Designing an antibody against a bacterial SCP orthologue domain

A protein surface that mixes charged side chains, small nonpolar groups and exposed backbone poses an awkward chemical problem. A binder has to displace water from all of them, and every polar group it buries needs a new partner in return. The site considered here, on a bacterial SCP orthologue domain-containing protein from Actinomycetes, offered just such a mixture, spread over helices and loops.

The target sequence was: MSNRRRIKVEAGRRALNDWRATDAPDRTTLATAVRYSLEELATRAPGNTVEVRVPPFGVTQCIAGPTHTRGTPPNVVETDADTWLALVTGALTWAQAVDAARVSATGTRSDLGEHLPLWP

The starting binder was an antibody Fv, made of heavy-chain and light-chain variable domains: VH: EVKLVESGGGLVKPGGSLKLSCAASGFTFDLFTMSWVRQTPEKRLEWVVSIEVDGKKNYLDSVKGRFTVSRDNARNILYLQMTSLRSEDTAMYFCARNTIKGSPGPFGMKVWGAGTSVTVSS VL: DVLMTQTPLSLPVSLGDQASISCRSSQTLLDSNGNNYLDWFLQKPGQSPKLLIYKASNRASGVPDRFSGSGSGTDFTLKISRVEAEDLGVYYCFQSLHVPYTFGGGTKLEIK

Co-folded model of the target and the binder:
Amino acid sequence: MSNRRRIKVEAGRRALNDWRATDAPDRTTLATAVRYSLEELATRAPGNTVEVRVPPFGVTQCIAGPTHTRGTPPNVVETDADTWLALVTGALTWAQAVDAARVSATGTRSDLGEHLPLWP
Amino acid sequence: EVKLVESGGGLVKPGGSLKLSCAASGFTFDLFTMSWVRQTPEKRLEWVVSIEVDGKKNYLDSVKGRFTVSRDNARNILYLQMTSLRSEDTAMYFCARNTIKGSPGPFGMKVWGAGTSVTVSS
Amino acid sequence: DVLMTQTPLSLPVSLGDQASISCRSSQTLLDSNGNNYLDWFLQKPGQSPKLLIYKASNRASGVPDRFSGSGSGTDFTLKISRVEAEDLGVYYCFQSLHVPYTFGGGTKLEIK
Repeated sequence: MSNRRRIKVEAGRRALNDWRATDAPDRTTLATAVRYSLEELATRAPGNTVEVRVPPFGVTQCIAGPTHTRGTPPNVVETDADTWLALVTGALTWAQAVDAARVSATGTRSDLGEHLPLWP
Repeated sequence: EVKLVESGGGLVKPGGSLKLSCAASGFTFDLFTMSWVRQTPEKRLEWVVSIEVDGKKNYLDSVKGRFTVSRDNARNILYLQMTSLRSEDTAMYFCARNTIKGSPGPFGMKVWGAGTSVTVSS
Repeated sequence: DVLMTQTPLSLPVSLGDQASISCRSSQTLLDSNGNNYLDWFLQKPGQSPKLLIYKASNRASGVPDRFSGSGSGTDFTLKISRVEAEDLGVYYCFQSLHVPYTFGGGTKLEIK
């Protein structure tokens, strides 16, 4: 597994709960929740086919399939922390996030709908 | 600063129309269920309508067909279009937001505006 | 419609007293996941309602720990362990399980 598990379950779950219940979560809460959820996605769907970016807090690769080759567009999902955390907790569906232009999904394999939410 | 500001209230004759607005700031508006709650002159609180994150709407039965809730997530504004107004619609109208992101229904309405007054009188 | 009955309608207290307010619903407010959709609000004169307790027992942020909620199903209680002047006003319970969502009629907490 190329992805390190650095966030303990208790700390990650606490950060997700705090994000959900706090009007304007602080940077530490956002960072912990984002990093924990990216680690979880990479654990559940290991691979290097899709890169998921949640700046400034983190990035991971996930989903089995062909490794991106030079000269073709990579499979990239990019979104802000609130949108990412809404997707992983089920507060927002993938279809809703796409319809609202809250995600940037490029490449032919960048649809994360089958892998979300992580924690309904 | 988390804030809700209602506007658009006023005096209107029975059968008239008003459109209320609620401007939101300081939070990610489109991740919350939003609600209108009114308080009658007798100080009774009534839930009027909620609009959820996915656009699901629930109305108080007495306002169905006369009131329409909508939201503009790009501008962070909640609306209430009121038509066929009756004297019993006279109230202070509050905009409210849930405490929990993505929650269904109006539980834990933590953030409230100061309200906008609607008077329906001949 | 779910009828929400609050008792008492008026509760005179001295500062420092414990206060207890009851809310009873005509239908269960407990869902299949074990959540009770019963909230408590305080409204002071000239102000909008302020959330105290949500889902029967969860204190909203910024609410003093002298407030506590308990109960399940159809019977719920709000307790104030030591009443302060800022606690005076009208208390409302609210159910958000059954459409139309409904408030109780209020309980006025006032100085004896």

All structures and outcomes described here were computed rather than measured, and real binding may differ. Residues are numbered sequentially along each chain, not by an antibody numbering scheme.

In the starting model, the contacts came from the heavy chain. In its CDR-H1 loop, Thr28 hydrogen-bonded to target Asp82, Asp30 formed a salt bridge with target Arg102, and Leu31 rested against target Asp82, Ala86 and Leu92. In CDR-H3, Arg97 paired with target Asp23, Ile100 lay against target Arg20 and Ala21, and Lys101 reached the target backbone around Trp19. Framework Val2 also touched target Asp23. Each variant was made from the best design so far, the baseline, and compared with it.

For the first variant, heavy-chain Lys101→Leu, the predicted verdict was a severely impaired binder. The lysine had lain along target Trp19 and Arg20, donating hydrogen bonds to the backbone of Trp19 and Thr22, while its own backbone bonded to that of Arg20. With leucine, the antibody could not be placed reliably on the target. Leucine offers nonpolar surface but no side-chain donor, which suggested that the lysine's charged tip mattered. The mutation was dropped.

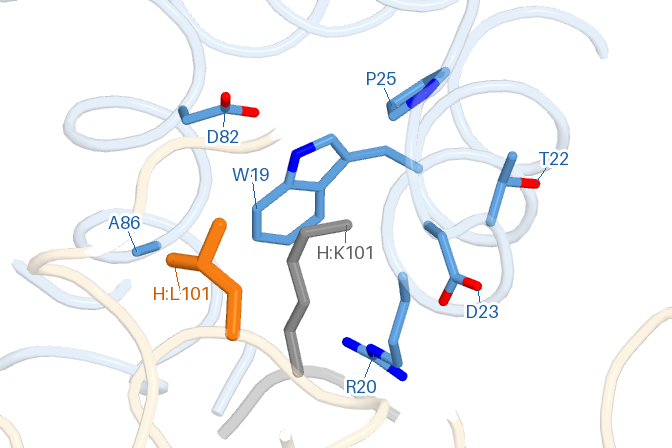
Heavy-chain Lys101→Leu is shown with the old side chain in gray, the new one in orange, and target residues including Trp19, Arg20 and Thr22 in blue. Only one of the repeated predictions is pictured each time, with dashes for its possible hydrogen bonds; a bond that most other predictions lack is treated as absent in the text.

With heavy-chain Thr28→Ile/Thr99→Ser included, the binder was expected to track the baseline closely. Position 28 exchanged its hydrogen bond to target Asp82 for simple packing against the same residue. In CDR-H3, position 99 only grazed target Arg20 and Ala21, whether as threonine or serine. The hydrogen bond therefore seemed replaceable, although the two mutations could have offset each other. Neither was kept.

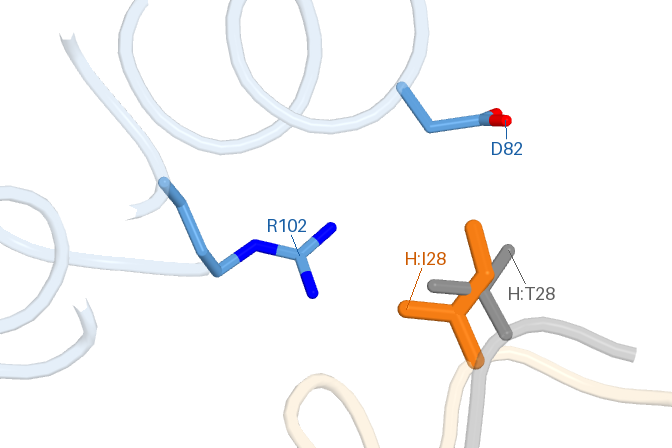
Heavy-chain Thr28→Ile is shown beside target Asp82 and Arg102.

Modeling suggested that, upon heavy-chain Thr28→Asp/Lys101→Arg, the binder gained affinity for the target. Asp28 formed a salt bridge with target Arg102, at the price of sitting near the like charge of target Asp82. Arg101 preserved the lysine's contacts and added hydrogen bonds from its side chain to the backbone of target Asp23 and from its own backbone to target Arg20. Arginine's broad guanidinium group can serve several carbonyl oxygens at once, which plausibly suited this stretch of exposed backbone. The gain could not be assigned to either mutation alone, and both entered the baseline.

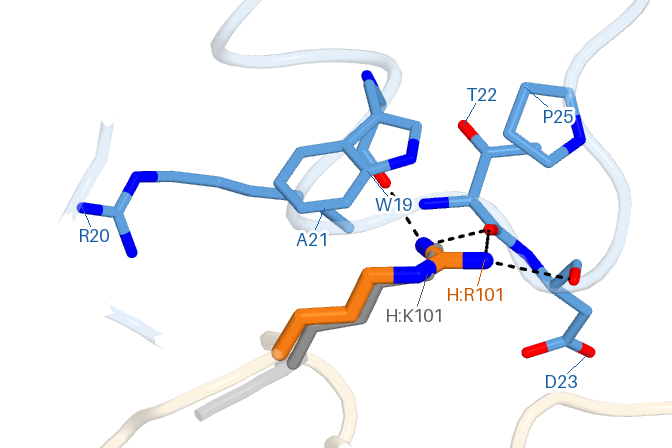
Heavy-chain Lys101→Arg is shown with target Trp19, Arg20, Thr22 and Asp23.

The computed change in binding for heavy-chain Leu31→Val was a large decrease. In the baseline, this CDR-H1 leucine nestled against target Trp19, Ala86 and Leu92, but the valine variant yielded no trustworthy arrangement of the complex. Valine is also hydrophobic, yet it is a carbon shorter and branches next to the backbone, so it may have been unable to reach that nonpolar patch. Leu31 stayed.

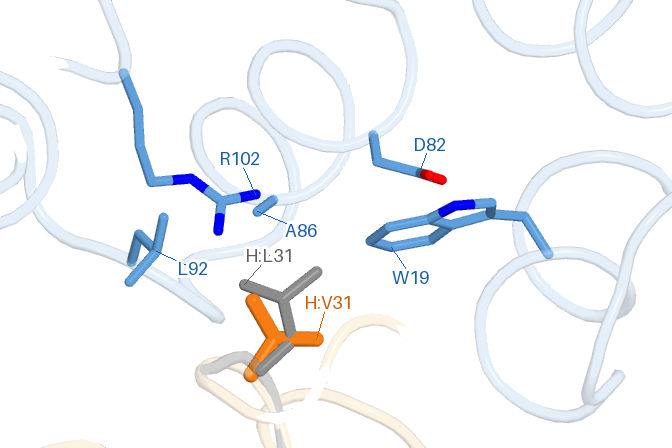
Heavy-chain Leu31→Val is overlaid on the earlier design's pose, near target Trp19, Ala86 and Leu92.

Introduced into the baseline, heavy-chain Arg97→Asn/Gly102→Asp produced a large loss in predicted binding. Arg97 had made a salt bridge with target Asp23, and Gly102, also in CDR-H3, had just brushed target Ala91. The variant's position on the target was too uncertain to reveal new contacts. A short, neutral asparagine cannot maintain an ion pair, and aspartate adds bulk and charge where there had been no side chain. Either could have done the damage, and both were discarded.

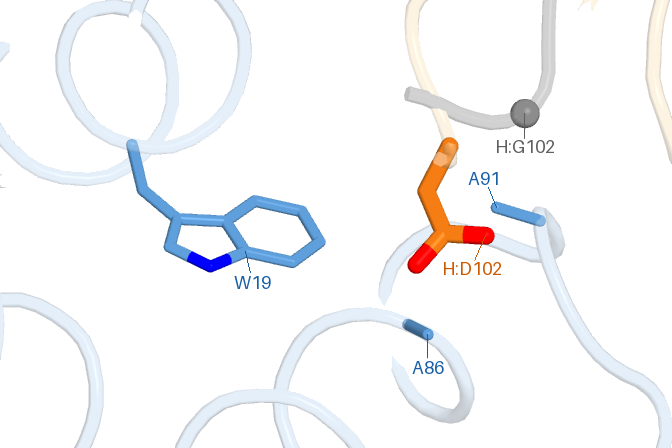
Heavy-chain Gly102→Asp is shown with target Trp19, Ala86 and Ala91.

Against the baseline, heavy-chain Thr99→Asn likely tied on binding, according to the model. Both small polar residues made only glancing contact with target Arg20 and Ala21, so there was apparently little to gain or lose. The baseline kept its threonine.

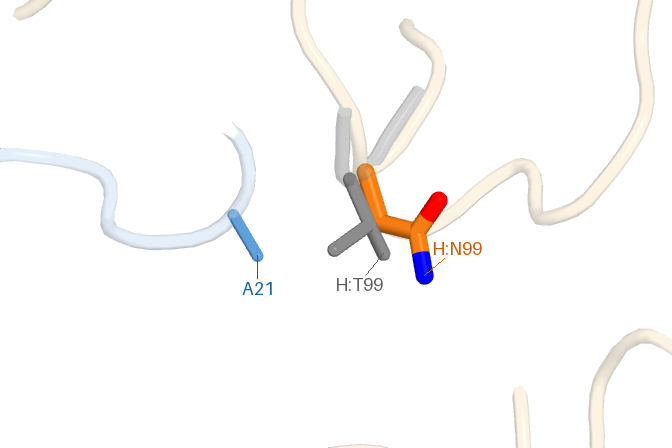
Heavy-chain Thr99→Asn is shown next to target Ala21.

The heavy-chain Asp28→Tyr/Arg97→Lys variant was judged a much weaker binder in the prediction. The original residues had formed salt bridges with target Arg102 and Asp23, respectively, and no dependable binding geometry emerged after their replacement. Tyrosine swapped a negative charge for a bulky ring, while lysine kept a positive charge but had less reach and fewer donors than arginine. Their separate effects could not be untangled, and the baseline stood.

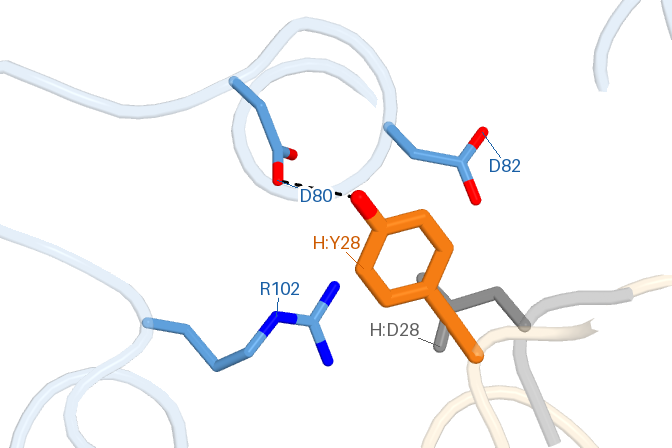
Heavy-chain Asp28→Tyr is shown among target Asp80, Asp82 and Arg102.

With heavy-chain Val53→Tyr in place, the binder was expected to underperform the baseline. This CDR-H2 valine had only skimmed target Ala91, Leu92 and Gln96. The tyrosine settled against target Ala91, and heavy-chain Leu31 picked up contact with that alanine too. The added packing did not explain the loss, and the mutation was not carried forward.

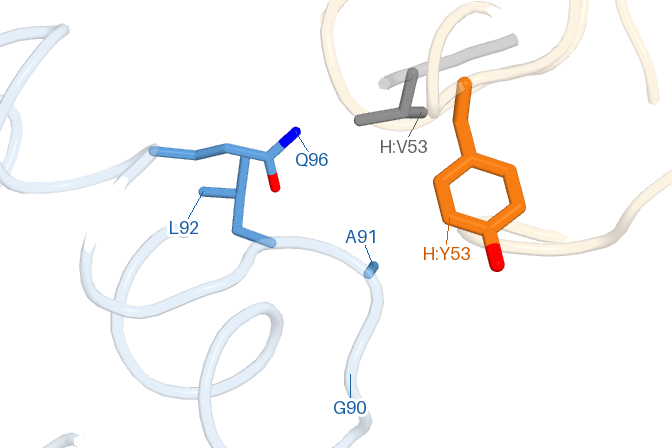
Heavy-chain Val53→Tyr is shown with target Gly90, Ala91, Leu92 and Gln96.

Modeling suggested that, upon heavy-chain Gly102→Tyr, the binder lost much of its affinity. The glycine had scarcely touched target Ala91, yet replacing it left the model without a convincing complex. Glycine fits tight spaces and adopts backbone angles that other residues resist, so a large ring may have crowded the interface or distorted CDR-H3. Gly102 was retained.

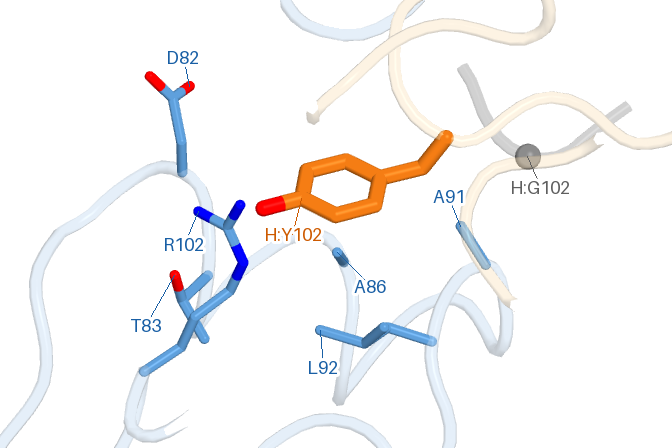
Heavy-chain Gly102→Tyr is shown near target Ala86, Ala91 and Leu92.

For heavy-chain Asp30→Ile, the computed change in binding was an increase. The salt bridge from position 30 to target Arg102 gave way to packing against target Leu92, and heavy-chain Val53 gained a backbone hydrogen bond to target Gln96. Because heavy-chain Asp28 already paired with Arg102, a second aspartate may have been worth less than a hydrophobic side chain covering the target's leucine. Ile30 joined the baseline.

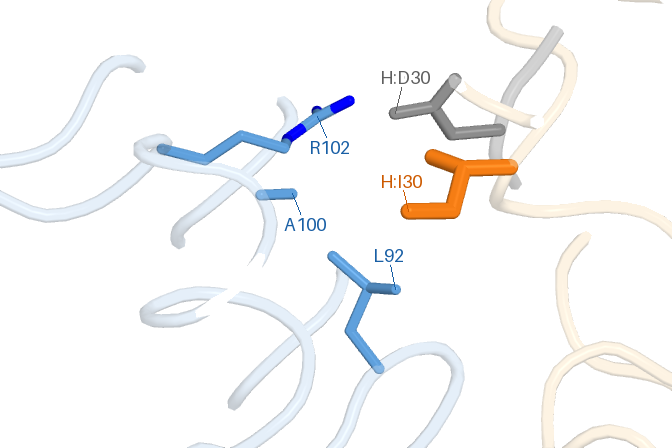
Heavy-chain Asp30→Ile is shown with target Leu92, Ala100 and Arg102.

Introduced into this new baseline, heavy-chain Val53→Tyr produced a gain in predicted binding. The backbone hydrogen bond to target Gln96 disappeared, while Tyr53 and heavy-chain Leu31 both came to rest on target Ala91. These were the same new contacts seen when the mutation had hurt, so they did not account for the reversal. The only sequence difference was at heavy-chain position 30, and perhaps the ring was better accommodated with a nonpolar isoleucine there than with a charged aspartate. This time Tyr53 was kept.

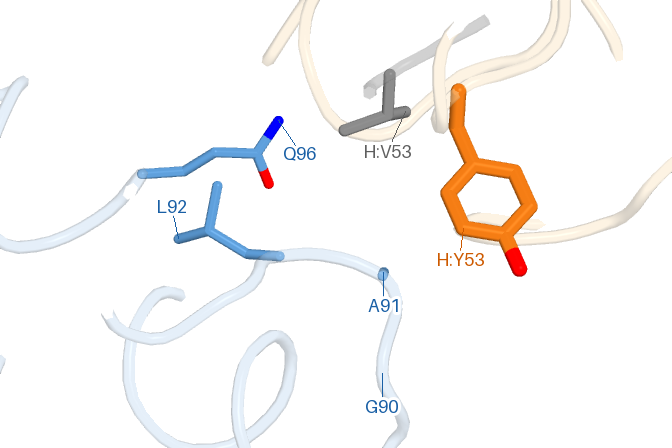
Heavy-chain Val53→Tyr is shown beside target Gly90, Ala91, Leu92 and Gln96.

Against the updated baseline, heavy-chain Thr99→Asn likely tied again on modeled binding. The threonine by now packed against target Ala21, whereas asparagine lay at the fringe of target Arg20 and Ala21. Loosening that contact had no evident cost, which suggested that it contributed little. Thr99 remained.

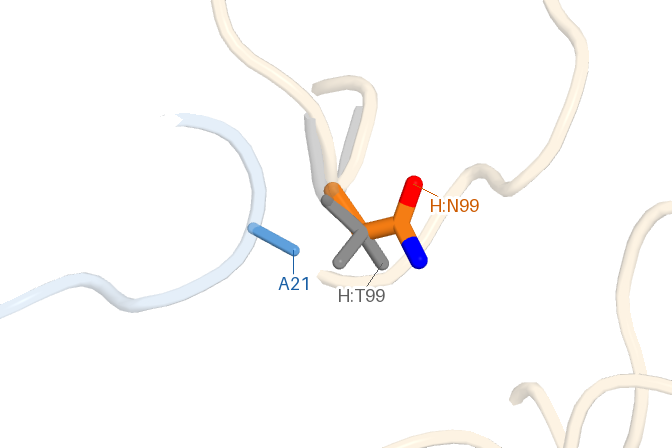
Heavy-chain Thr99→Asn is shown with target Ala21.

For heavy-chain Asp28→Tyr/Arg101→Glu, the predicted verdict was a far poorer binder. Asp28 had paired with target Arg102, and Arg101 had bonded to the backbone of target Trp19, Thr22 and Asp23. The variant could not be docked with any certainty. Glutamate's carboxylate cannot donate hydrogen bonds and would be expected to repel carbonyl oxygens, but the tyrosine also removed a salt-bridge partner, so the blame could not be divided. Both mutations were rejected.

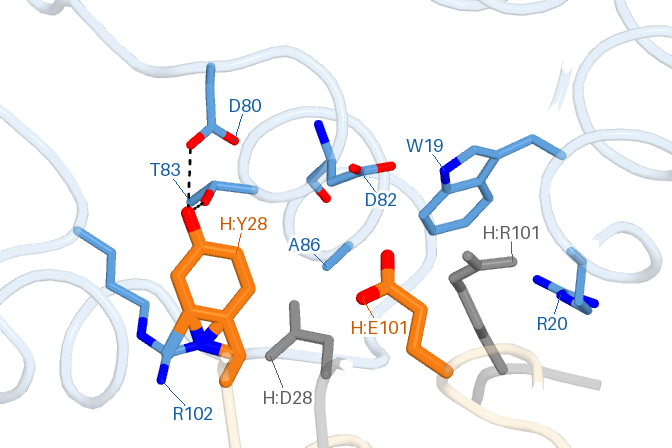
Heavy-chain Asp28→Tyr/Arg101→Glu is shown with target residues including Trp19, Arg20, Asp82 and Arg102.

As long as it carried heavy-chain Arg101→Pro, the binder was expected to fall far short of the baseline. The arginine had engaged the target from Trp19 to Asp23 through both side chain and backbone, and with proline no credible binding mode was found. Proline lacks a long donor side chain and a backbone NH, and its ring restricts loop shape, any of which might have contributed. Arg101 stayed.

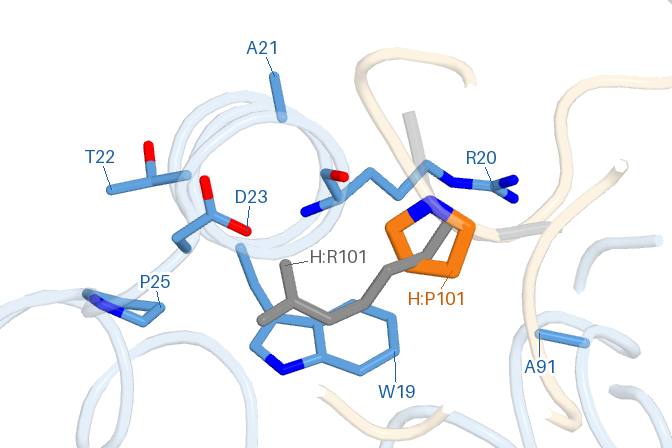
Heavy-chain Arg101→Pro is overlaid on the earlier design's pose, near target Trp19, Arg20, Thr22 and Asp23.

The best design overall carried heavy-chain Thr28→Asp/Asp30→Ile/Val53→Tyr/Lys101→Arg, with the light chain unchanged. It was predicted to bind far better than the starting antibody, and its interface was modeled with confidence.

Its sequence was: VH: EVKLVESGGGLVKPGGSLKLSCAASGFDFILFTMSWVRQTPEKRLEWVVSIEYDGKKNYLDSVKGRFTVSRDNARNILYLQMTSLRSEDTAMYFCARNTIRGSPGPFGMKVWGAGTSVTVSS VL: DVLMTQTPLSLPVSLGDQASISCRSSQTLLDSNGNNYLDWFLQKPGQSPKLLIYKASNRASGVPDRFSGSGSGTDFTLKISRVEAEDLGVYYCFQSLHVPYTFGGGTKLEIK

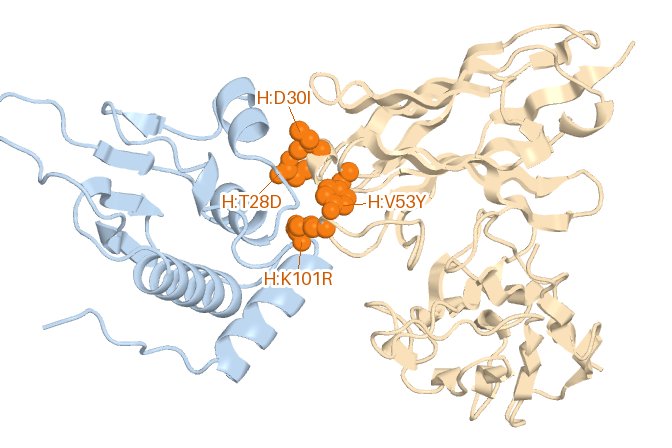
The whole final complex is shown with the target in pale blue, the binder in pale orange, and the side chains that differ from the start as orange spheres.

Taken together, the predictions favored a binder that combined polar anchors with a hydrophobic patch. Heavy-chain position 101 called for a long, positively charged donor to meet the backbone of target Trp19, Thr22 and Asp23, with arginine in the best design and neighboring Ile100 covering target Arg20 and Ala21. Heavy-chain Arg97 and Asp28 supplied opposite charges for target Asp23 and Arg102, although neither was tested alone. Over target Ala86, Ala91 and Leu92, the models preferred heavy-chain Leu31, Ile30 and Tyr53, with the tyrosine helping only once Ile30 was present.

Heavy-chain position 99 tolerated the small polar residues tried. Elsewhere in that chain, the predictions argued against leucine or proline at 101, shortening Leu31, and placing a bulky ring at Gly102. They also disfavored every paired change that replaced Arg97 or Asp28, including the one that reversed the charge at 101.